Engineer: The site centres on a helical arginine, flanked by methionines and lying near an exposed strand edge. The target is a Roadblock/LAMTOR2 domain-containing protein from Actinomycetota: MYESAEKAFKEMLDISTDIDKAILYAGETVVTSNFPESLNAAMIAKGQQLAAMGDARAADMKSAPLTQLVVDAGCAGMVFFAREPKADGLAVLATGKKDSRIGLVFYDMKTCMRDAQEVEEEAEAEA

The starting design is an 82-residue minibinder: SKAERLLKIAEELVEDLKEFGINIFEDPDAELISVVSIGDELVLAYSDGTEVRVREEDNVLVLEITNGDNKVTVYIFVDDNN

In silico complex, binder last:
């Protein structure tokens, strides 16, 4: 059931002029990615590390869980992380160029995750 | 207090970033020299000249590390729960 997730992911990459590479994953499973295949496991591990980092800080803020995190490393570029808190570990890790527009990138990543979920829900309902 | 909470956040996040592979400190043994509140930010100064600035808004935490011309900024967004 990843065909429509692949469509949503490709649309994210087409619309965003800031995103270079990304991986959509669920838990430890690759849903789709434009990283070289040999890097997918490492990129999921990095996404999980960012999630843990953000959740720890959200707890320190006495807030609800992390939804989005970005590291802006200047000339080295930017790393974006977003997840669906209620969707079984569905998340996106993406890299962007220097001065990527944070709000637009996160909007595109959230749209990708939402659209990927909508198709999965329809497939389950038709059973 | 808010200042004590932000200090904990800043110190832990700096170490988390180093483990992630992001470290612009020049001295691996740099020590925290001072902590000052300036406006809505907490400013940490380290012995190697690195500065860390941290602030918390409604649902976003912002941390900025600078050392000379090098800068790393982290934004952490949480659900709106209050």
């Amino acid at each position: 059931m990843y065909e429509s997730a692949e469509k949503a992911f490709k649309e994210m990459l087409d619309i965003s002029t800031d995103i270079d590479k990304a991986i959509l994953y669920a838990g430890e499973t690759v849903v789709t990615s434009n990283f070289p295949e040999s890097l997918n496991a490492a990129m999921i591990a990095k996404g999980q590390q960012l999630a843990a980092m953000g959740d720890a800080r959200a707890a320190d803020m006495k807030s609800a869980p992390l939804t989005q995190l970005v590291v802006d490393a200047g000339c080295a570029g930017m790393v974006f992380f977003a997840r669906e808190p209620k969707a079984d570990g569905l998340a996106v890790l993406a890299t962007g160029k220097k001065d990527s527009r944070i709000g637009l990138v996160f909007y595109d990543m959230k749209t990708c995750m939402r659209d990927a979920q909508e198709v999965e829900e329809e497939a389950e309902a038709e059973a | 207090s808010k200042a004590e909470r932000l200090l904990k956040i800043a110190e832990e996040l700096v170490e988390d970033l180093k483990e992630f592979g992001i470290n612009i400190f020049e001295d691996p043994d740099a020590e925290l020299i001072s902590v000052v509140s300036i406006g809505d930010e907490l400013v940490l100064a380290y012995s190697d000249g690195t500065e860390v600035r941290v602030r918390e808004e409604d649902n976003v935490l912002v941390l900025e590390i600078t050392n000379g011309d090098n800068k790393v900024t982290v934004y952490i967004f949480v659900d709106d729960n209050n």

Analyst: That arginine is Arg57. The binder lays its first helix against the target's helix and pairs its fifth strand with the target's strand. All structures and verdicts here come from computation, not measurement. Edited residues are the binder's, and the residues they touch are the target's. Each variant is compared with the parent sequence, the best design so far.

Engineer: Take arginine in place of Glu12, lysine in place of Leu17 and alanine in place of Lys71. Glu12 forms a salt bridge with Arg57, Leu17 touches Met53, and Lys71 grazes the target's strand. Does this strengthen, weaken or preserve binding?

Analyst: Weakens it greatly, by this estimate. No reliable pose emerges. Repulsion from Arg57 or a charge replacing a hydrophobic side chain could be responsible.

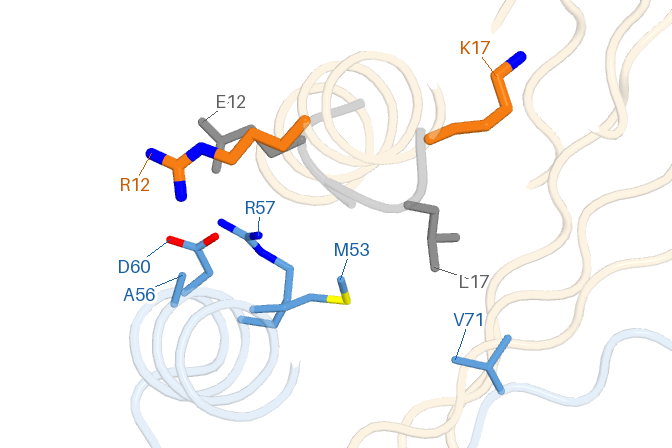
Arg12 and Lys17 near the target's Met53 and Arg57, laid onto the earlier pose, with old side chains gray, new ones orange and target residues blue. Each close-up shows one of several predicted models, with close polar atoms joined by dashes; the text follows the consensus of the predictions, so the two can differ.

Engineer: Next is phenylalanine in place of Leu13, which touches Met53 and Arg57, and tyrosine in place of Phe20, which touches Lys46, Gln49, Leu50 and Met53. Tighter or looser?

Analyst: Much looser, as predicted. Phe13 keeps only Met53, Tyr20 only Lys46, and the binder's Glu19 loses its hydrogen bond to Gln49. The larger side chains may displace the helix.

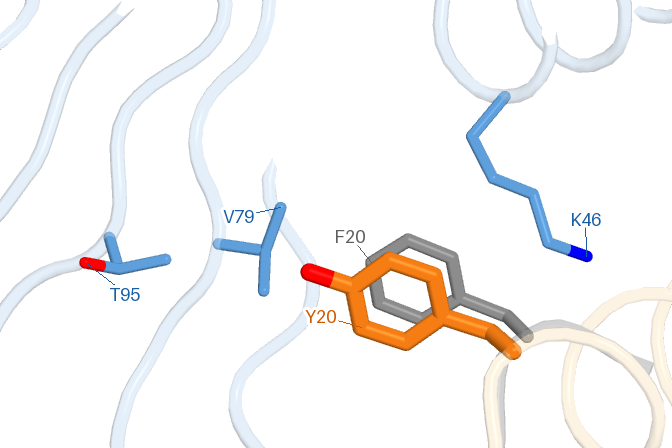
Tyrosine in place of Phe20, with the target's Lys46, Val79 and Thr95, the old binder laid onto the new pose.

Engineer: How would you rank methionine in place of Arg5, arginine in place of Tyr75 and threonine in place of Val78? Arg5 hardly reaches Asp60 and Met61, Tyr75 touches Val70 and Ile102, and Val78 meets Ala58, Ser63 and Pro65.

Analyst: Above the parent in predicted binding, so all three carry forward. Met5 rests on Asp60, Arg75 keeps the backbone pairing with Val70 but leaves Ile102, and Thr78 meets Ala58, Ser63 and Ala64. A small polar side chain may suit that loop, though no edit can be credited alone.

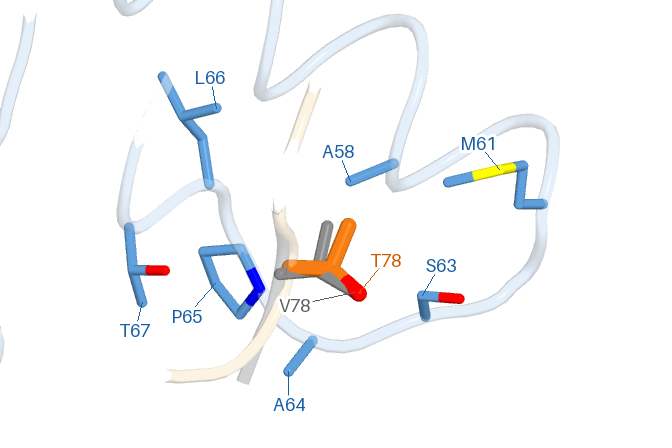
Threonine in place of Val78, beside the target's Ala58, Ser63, Ala64 and Pro65.

Engineer: Is it worth adopting histidine in place of Leu17, glutamine in place of Phe20 and arginine in place of Lys71? Phe20 now covers Lys46, Gln49 and Leu50, while the others only skim the target.

Analyst: No, predicted binding declines sharply, and the binder has no dependable placement. Polar replacements probably strip the helix of hydrophobic packing.

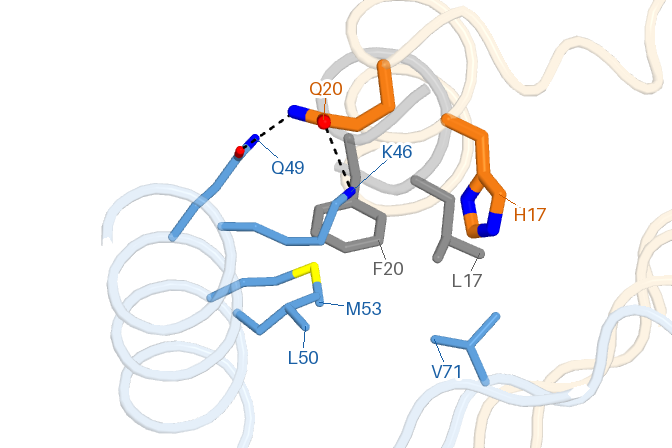
Gln20 and His17 near the target's Lys46, Gln49, Leu50 and Met53.

Engineer: I need at least the parent's binding. Does methionine in place of Glu56, leucine in place of Thr78 and glutamine in place of Asp80 clear that bar? Glu56 touches Met61, Thr78 sits by the Ser63 loop, and Asp80 has no stable partner.

Analyst: Yes, it is predicted to match, but the parent stays. Met56 keeps Met61, Leu78 meets Ala58 and Met61, and Gln80 reaches Ala64. Losses elsewhere, including the binder's Ile76 against Leu66, may offset the gains.

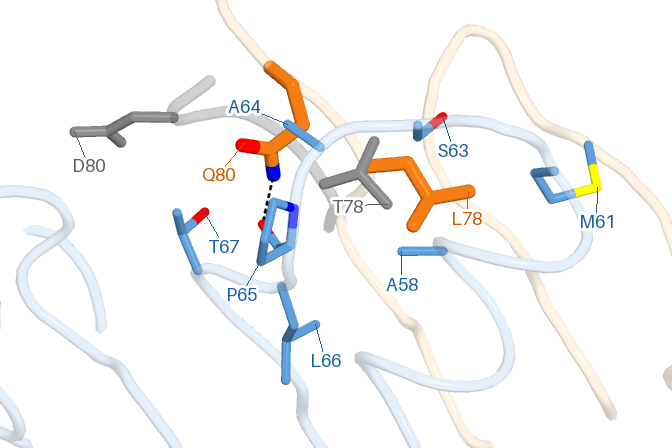
Leu78 and Gln80 with the target's Ala58, Met61 and Ala64.

Engineer: What is your estimate for glutamine in place of Leu61, arginine in place of Val72 and methionine in place of Arg75? Leu61, on the fourth strand, lies against Arg57 and Met61, Val72 brushes the target's strand, and Arg75 pairs with Val70.

Analyst: Predicted binding weakens greatly. Gln61 hydrogen-bonds to Arg57's backbone but loses Met61, Arg72 touches Ala73, and Met75 keeps the pairing. Polar groups at binder positions 61 and 72 may disrupt hydrophobic packing.

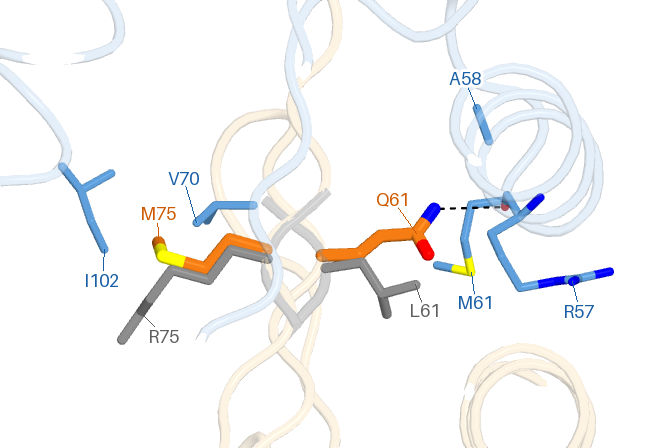
Met75 and Gln61 with the target's Val70, Arg57 and Met61.

Engineer: With tyrosine in place of Phe20, on the Leu50 patch, and glycine in place of the lightly touching Val72, is binding tighter or looser?

Analyst: Far looser in the model. Tyr20 touches only Gln49, and the binder's Val74 loses Leu69. The hydroxyl may suit that patch poorly, and glycine may loosen the strand.

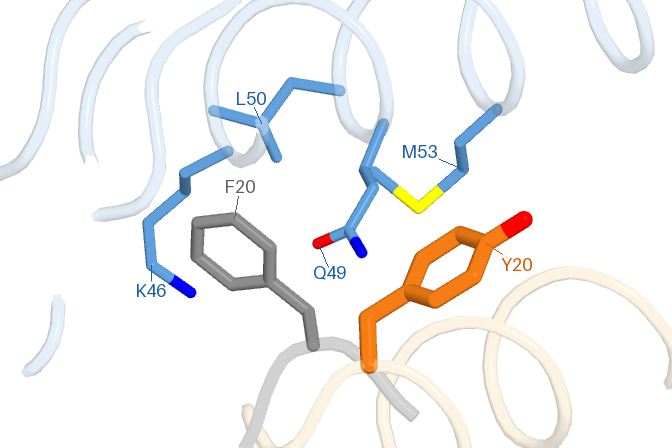
Tyrosine in place of Phe20, by the target's Lys46, Gln49, Leu50 and Met53.

Engineer: Where does aspartate in place of Glu12, isoleucine in place of Glu56 and tyrosine in place of Thr73 rank? They currently bridge to Arg57, touch Met61 and pair with Asp72, respectively.

Analyst: Level with the parent in predicted binding, so the parent stands. Asp12 retains the salt bridge and Ile56 touches Met61. Tyr73 still pairs with Asp72, plausibly because that bond uses only backbone atoms.

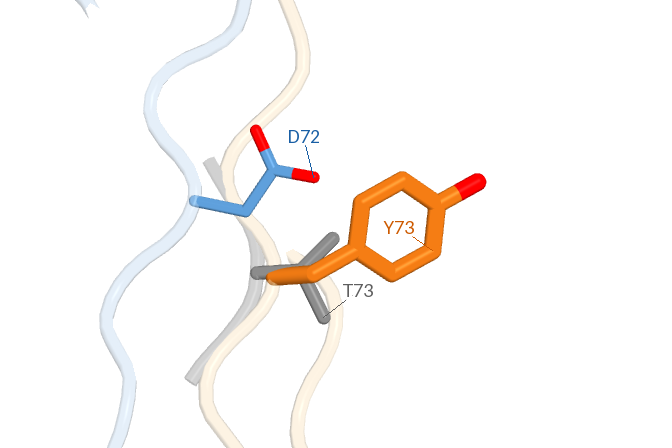
Tyrosine in place of Thr73, opposite the target's Asp72.

Engineer: Would valine in place of Ile22, a loop residue resting on Val71, and glutamate in place of the peripheral Lys71 be worth keeping?

Analyst: Not especially; computed binding barely changes. Val22 scarcely reaches Val71, and Glu71 stays at the margin. Tolerating a charge reversal suggests that position contributes little.

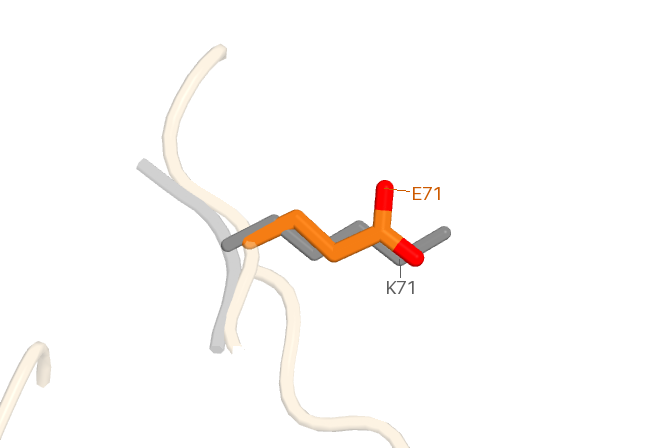
Glutamate in place of Lys71, with no target residue close enough to draw.

Engineer: Consider threonine in place of Glu12, glutamate in place of Asp16 and alanine in place of Phe77. Both acids bridge to Arg57, and Phe77 lies on Gln68 and Phe106. Does it hold the parent's level?

Analyst: No, it is predicted to fall short. Glu16 keeps its salt bridge, but Thr12 cannot form one. Ala77 preserves the backbone bonds to Thr67 and Gln68 without the ring's packing. Either loss could matter.

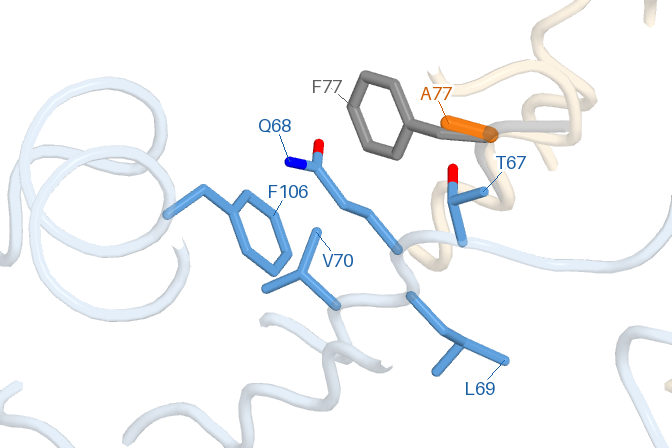
Alanine in place of Phe77, near the target's Thr67, Gln68 and Phe106.

Engineer: What does isoleucine in place of Leu13, against Met53 and Arg57, do to binding alongside glutamine in place of the unpartnered Asp80?

Analyst: Weakens it, by this estimate. Ile13 loses Met53, Gln80 finds no lasting contact, and the binder's Met5 leaves Asp60. Gln80 appeared in a neutral variant, so isoleucine's different branching is the likelier cause.

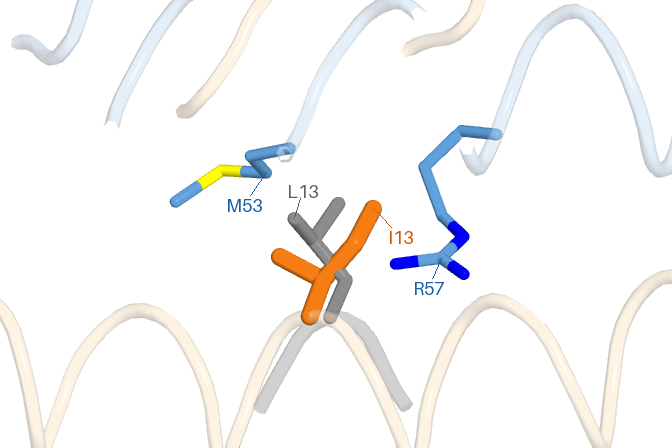
Isoleucine in place of Leu13, by the target's Met53 and Arg57.

Engineer: Take arginine in place of Leu61, serine in place of Val72 and serine in place of Thr73. Leu61 touches Arg57 and Met61, Val72 grazes the target's strand, and Thr73 pairs with Asp72. Tighter or looser?

Analyst: Much looser, the prediction says. Arg61 keeps Met61 and hydrogen-bonds to Ser63 but leaves Arg57, perhaps repelled. Ser73 stays paired, while Ser72 remains marginal and may weaken the binder's own packing.

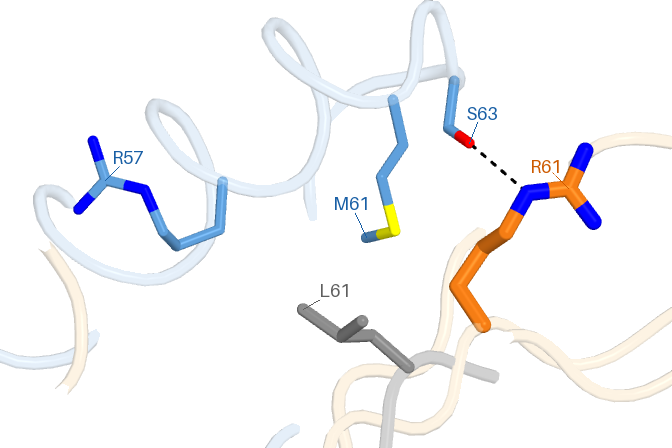
Arginine in place of Leu61, among the target's Arg57, Met61 and Ser63.

Engineer: How does lysine in place of Glu19, whose backbone bonds to Gln49, rank together with arginine in place of Asn81, which brushes Gln68?

Analyst: Level in the predictions, leaving the parent unchanged. Lys19 keeps the bond, which presumably needs no particular side chain, and Arg81 has no steady partner.

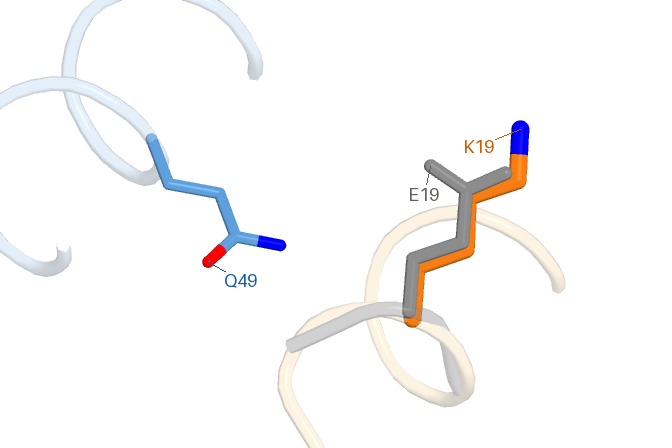
Lysine in place of Glu19, beside the target's Gln49.

Engineer: Should we keep asparagine in place of Glu12, the partner of Arg57, and threonine in place of Val72, at the interface's fringe?

Analyst: No, modelled binding declines. Asn12 touches Arg57 without a salt bridge, and Thr72 still hardly meets the target. Since the aspartate variant held level, charge may matter, though every variant replacing Val72 has also fared worse.

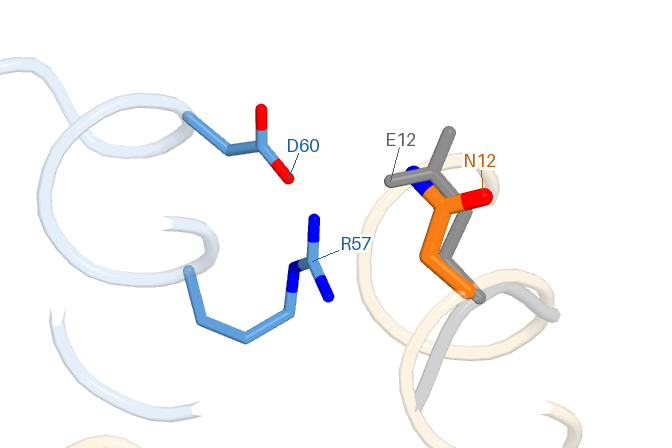
Asparagine in place of Glu12, near the target's Arg57 and Asp60.

Engineer: Does proline in place of Leu13, proline in place of Phe20 and asparagine in place of Lys71 at least equal the parent? The first two lie along the target's helix, and Lys71 skims its strand.

Analyst: No, it is expected to fall far short. The pose changes, and none of the three holds a contact. Prolines lack the backbone hydrogen a helix needs and probably distort it.

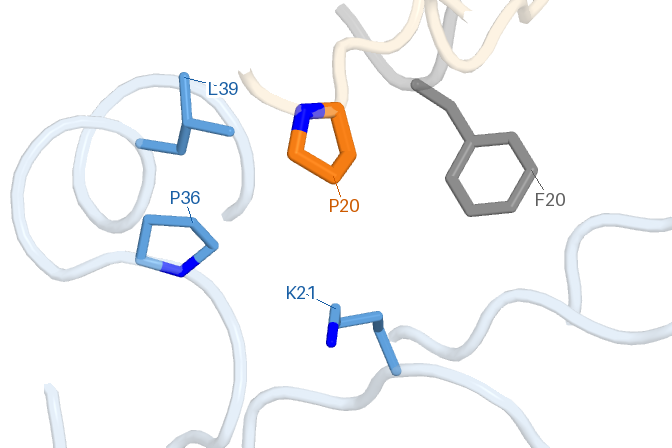
Proline in place of Phe20, with the target's Lys21, Pro36 and Leu39, the old binder laid onto the new pose.

Engineer: What is your estimate for phenylalanine in place of Leu13, histidine in place of Phe77 and glycine in place of Asn82? Leu13 touches Met53 and Arg57, Phe77 touches Gln68 and Phe106, and Asn82 hydrogen-bonds to Gln68.

Analyst: Predicted binding weakens greatly. Phe13 keeps both partners, but the binder's Leu61 loses Arg57, possibly through crowding. His77 misses Phe106, and Gly82 loses the hydrogen bond. The blame cannot be divided.

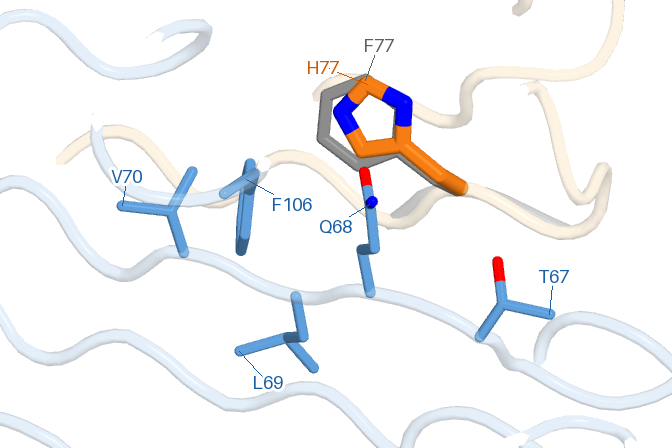
Histidine in place of Phe77, near the target's Gln68 and Phe106.

Engineer: Now tryptophan in place of Glu12 and glutamine in place of Asp16, both partners of Arg57, with leucine in place of Thr78, by Ala58, Ser63 and Ala64. Tighter or looser?

Analyst: Far looser, as modelled. Trp12 moves to Gln49, Leu50 and Met53, Gln16 to Gln49, and Leu78 to Arg57. The binder's Lys8 also loses its salt bridge to Asp60. Without those acids, the helix seems to slide.

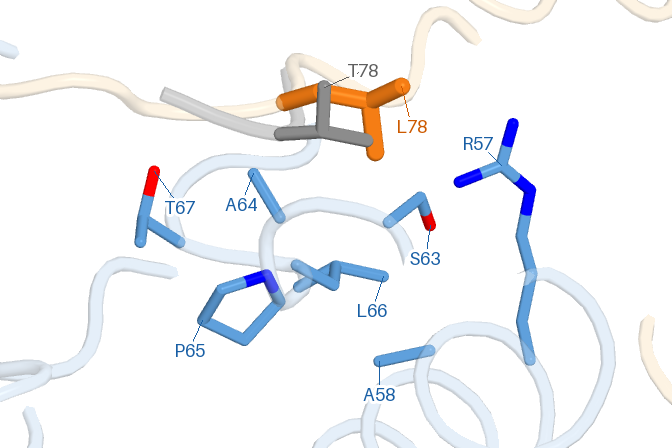
Leucine in place of Thr78, near the target's Arg57, Ala58 and Ser63.

Engineer: How would you rank isoleucine in place of Glu56, which touches Met61 from the third strand, with asparagine in place of Asp58, a loop residue without a steady contact?

Analyst: Above the parent in predicted binding, so both are kept. Ile56 gives Met61 a hydrophobic neighbour, while Asn58 stays unengaged. Ile56 also appeared in a neutral variant, so the contacts don't settle why this pair helps.

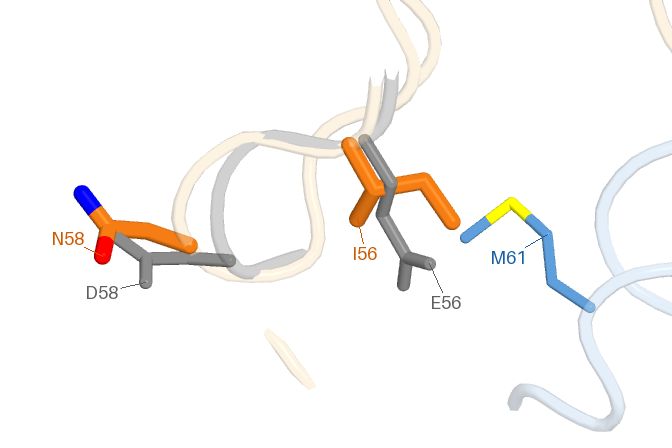
Ile56 and Asn58, with the target's Met61.

Engineer: Which design is best overall?

Analyst: That one, carrying Met5, Ile56, Asn58, Arg75 and Thr78. It has a confidently modelled interface and ranks far above the start in predicted binding: SKAEMLLKIAEELVEDLKEFGINIFEDPDAELISVVSIGDELVLAYSDGTEVRVRIENNVLVLEITNGDNKVTVRIFTDDNN

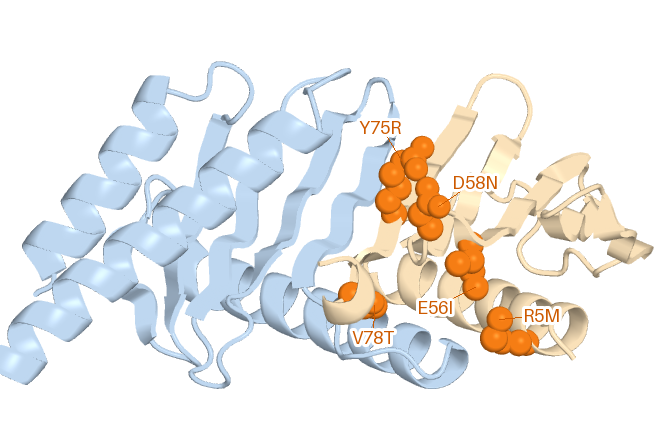
The final complex, target pale blue and binder pale orange, with side chains changed from the start as orange spheres.

Engineer: What does this target want from a binder?

Analyst: On the binder's helix, the predictions favor Leu13 against Met53 and Arg57, Phe20 against Lys46, Gln49 and Leu50, and Lys8 opposite Asp60. They favor acids at positions 12 and 16 facing Arg57, although only Asp16 forms a salt bridge in the final model.

On the binder's sheet, they favor backbone pairing through positions 73, 75 and 77, with Val74 and Ile76 against Leu69, Phe77 reaching Phe106, and Leu61 and Ile56 around Met61. Binder positions 19, 71 and 73 appear tolerant.

Mostly from combined edits, they argue against prolines in the helix, reshaping Leu13 or Phe20, polar residues at binder positions 17 and 61, and replacing Phe77 or Val72, which may support the binder's own fold.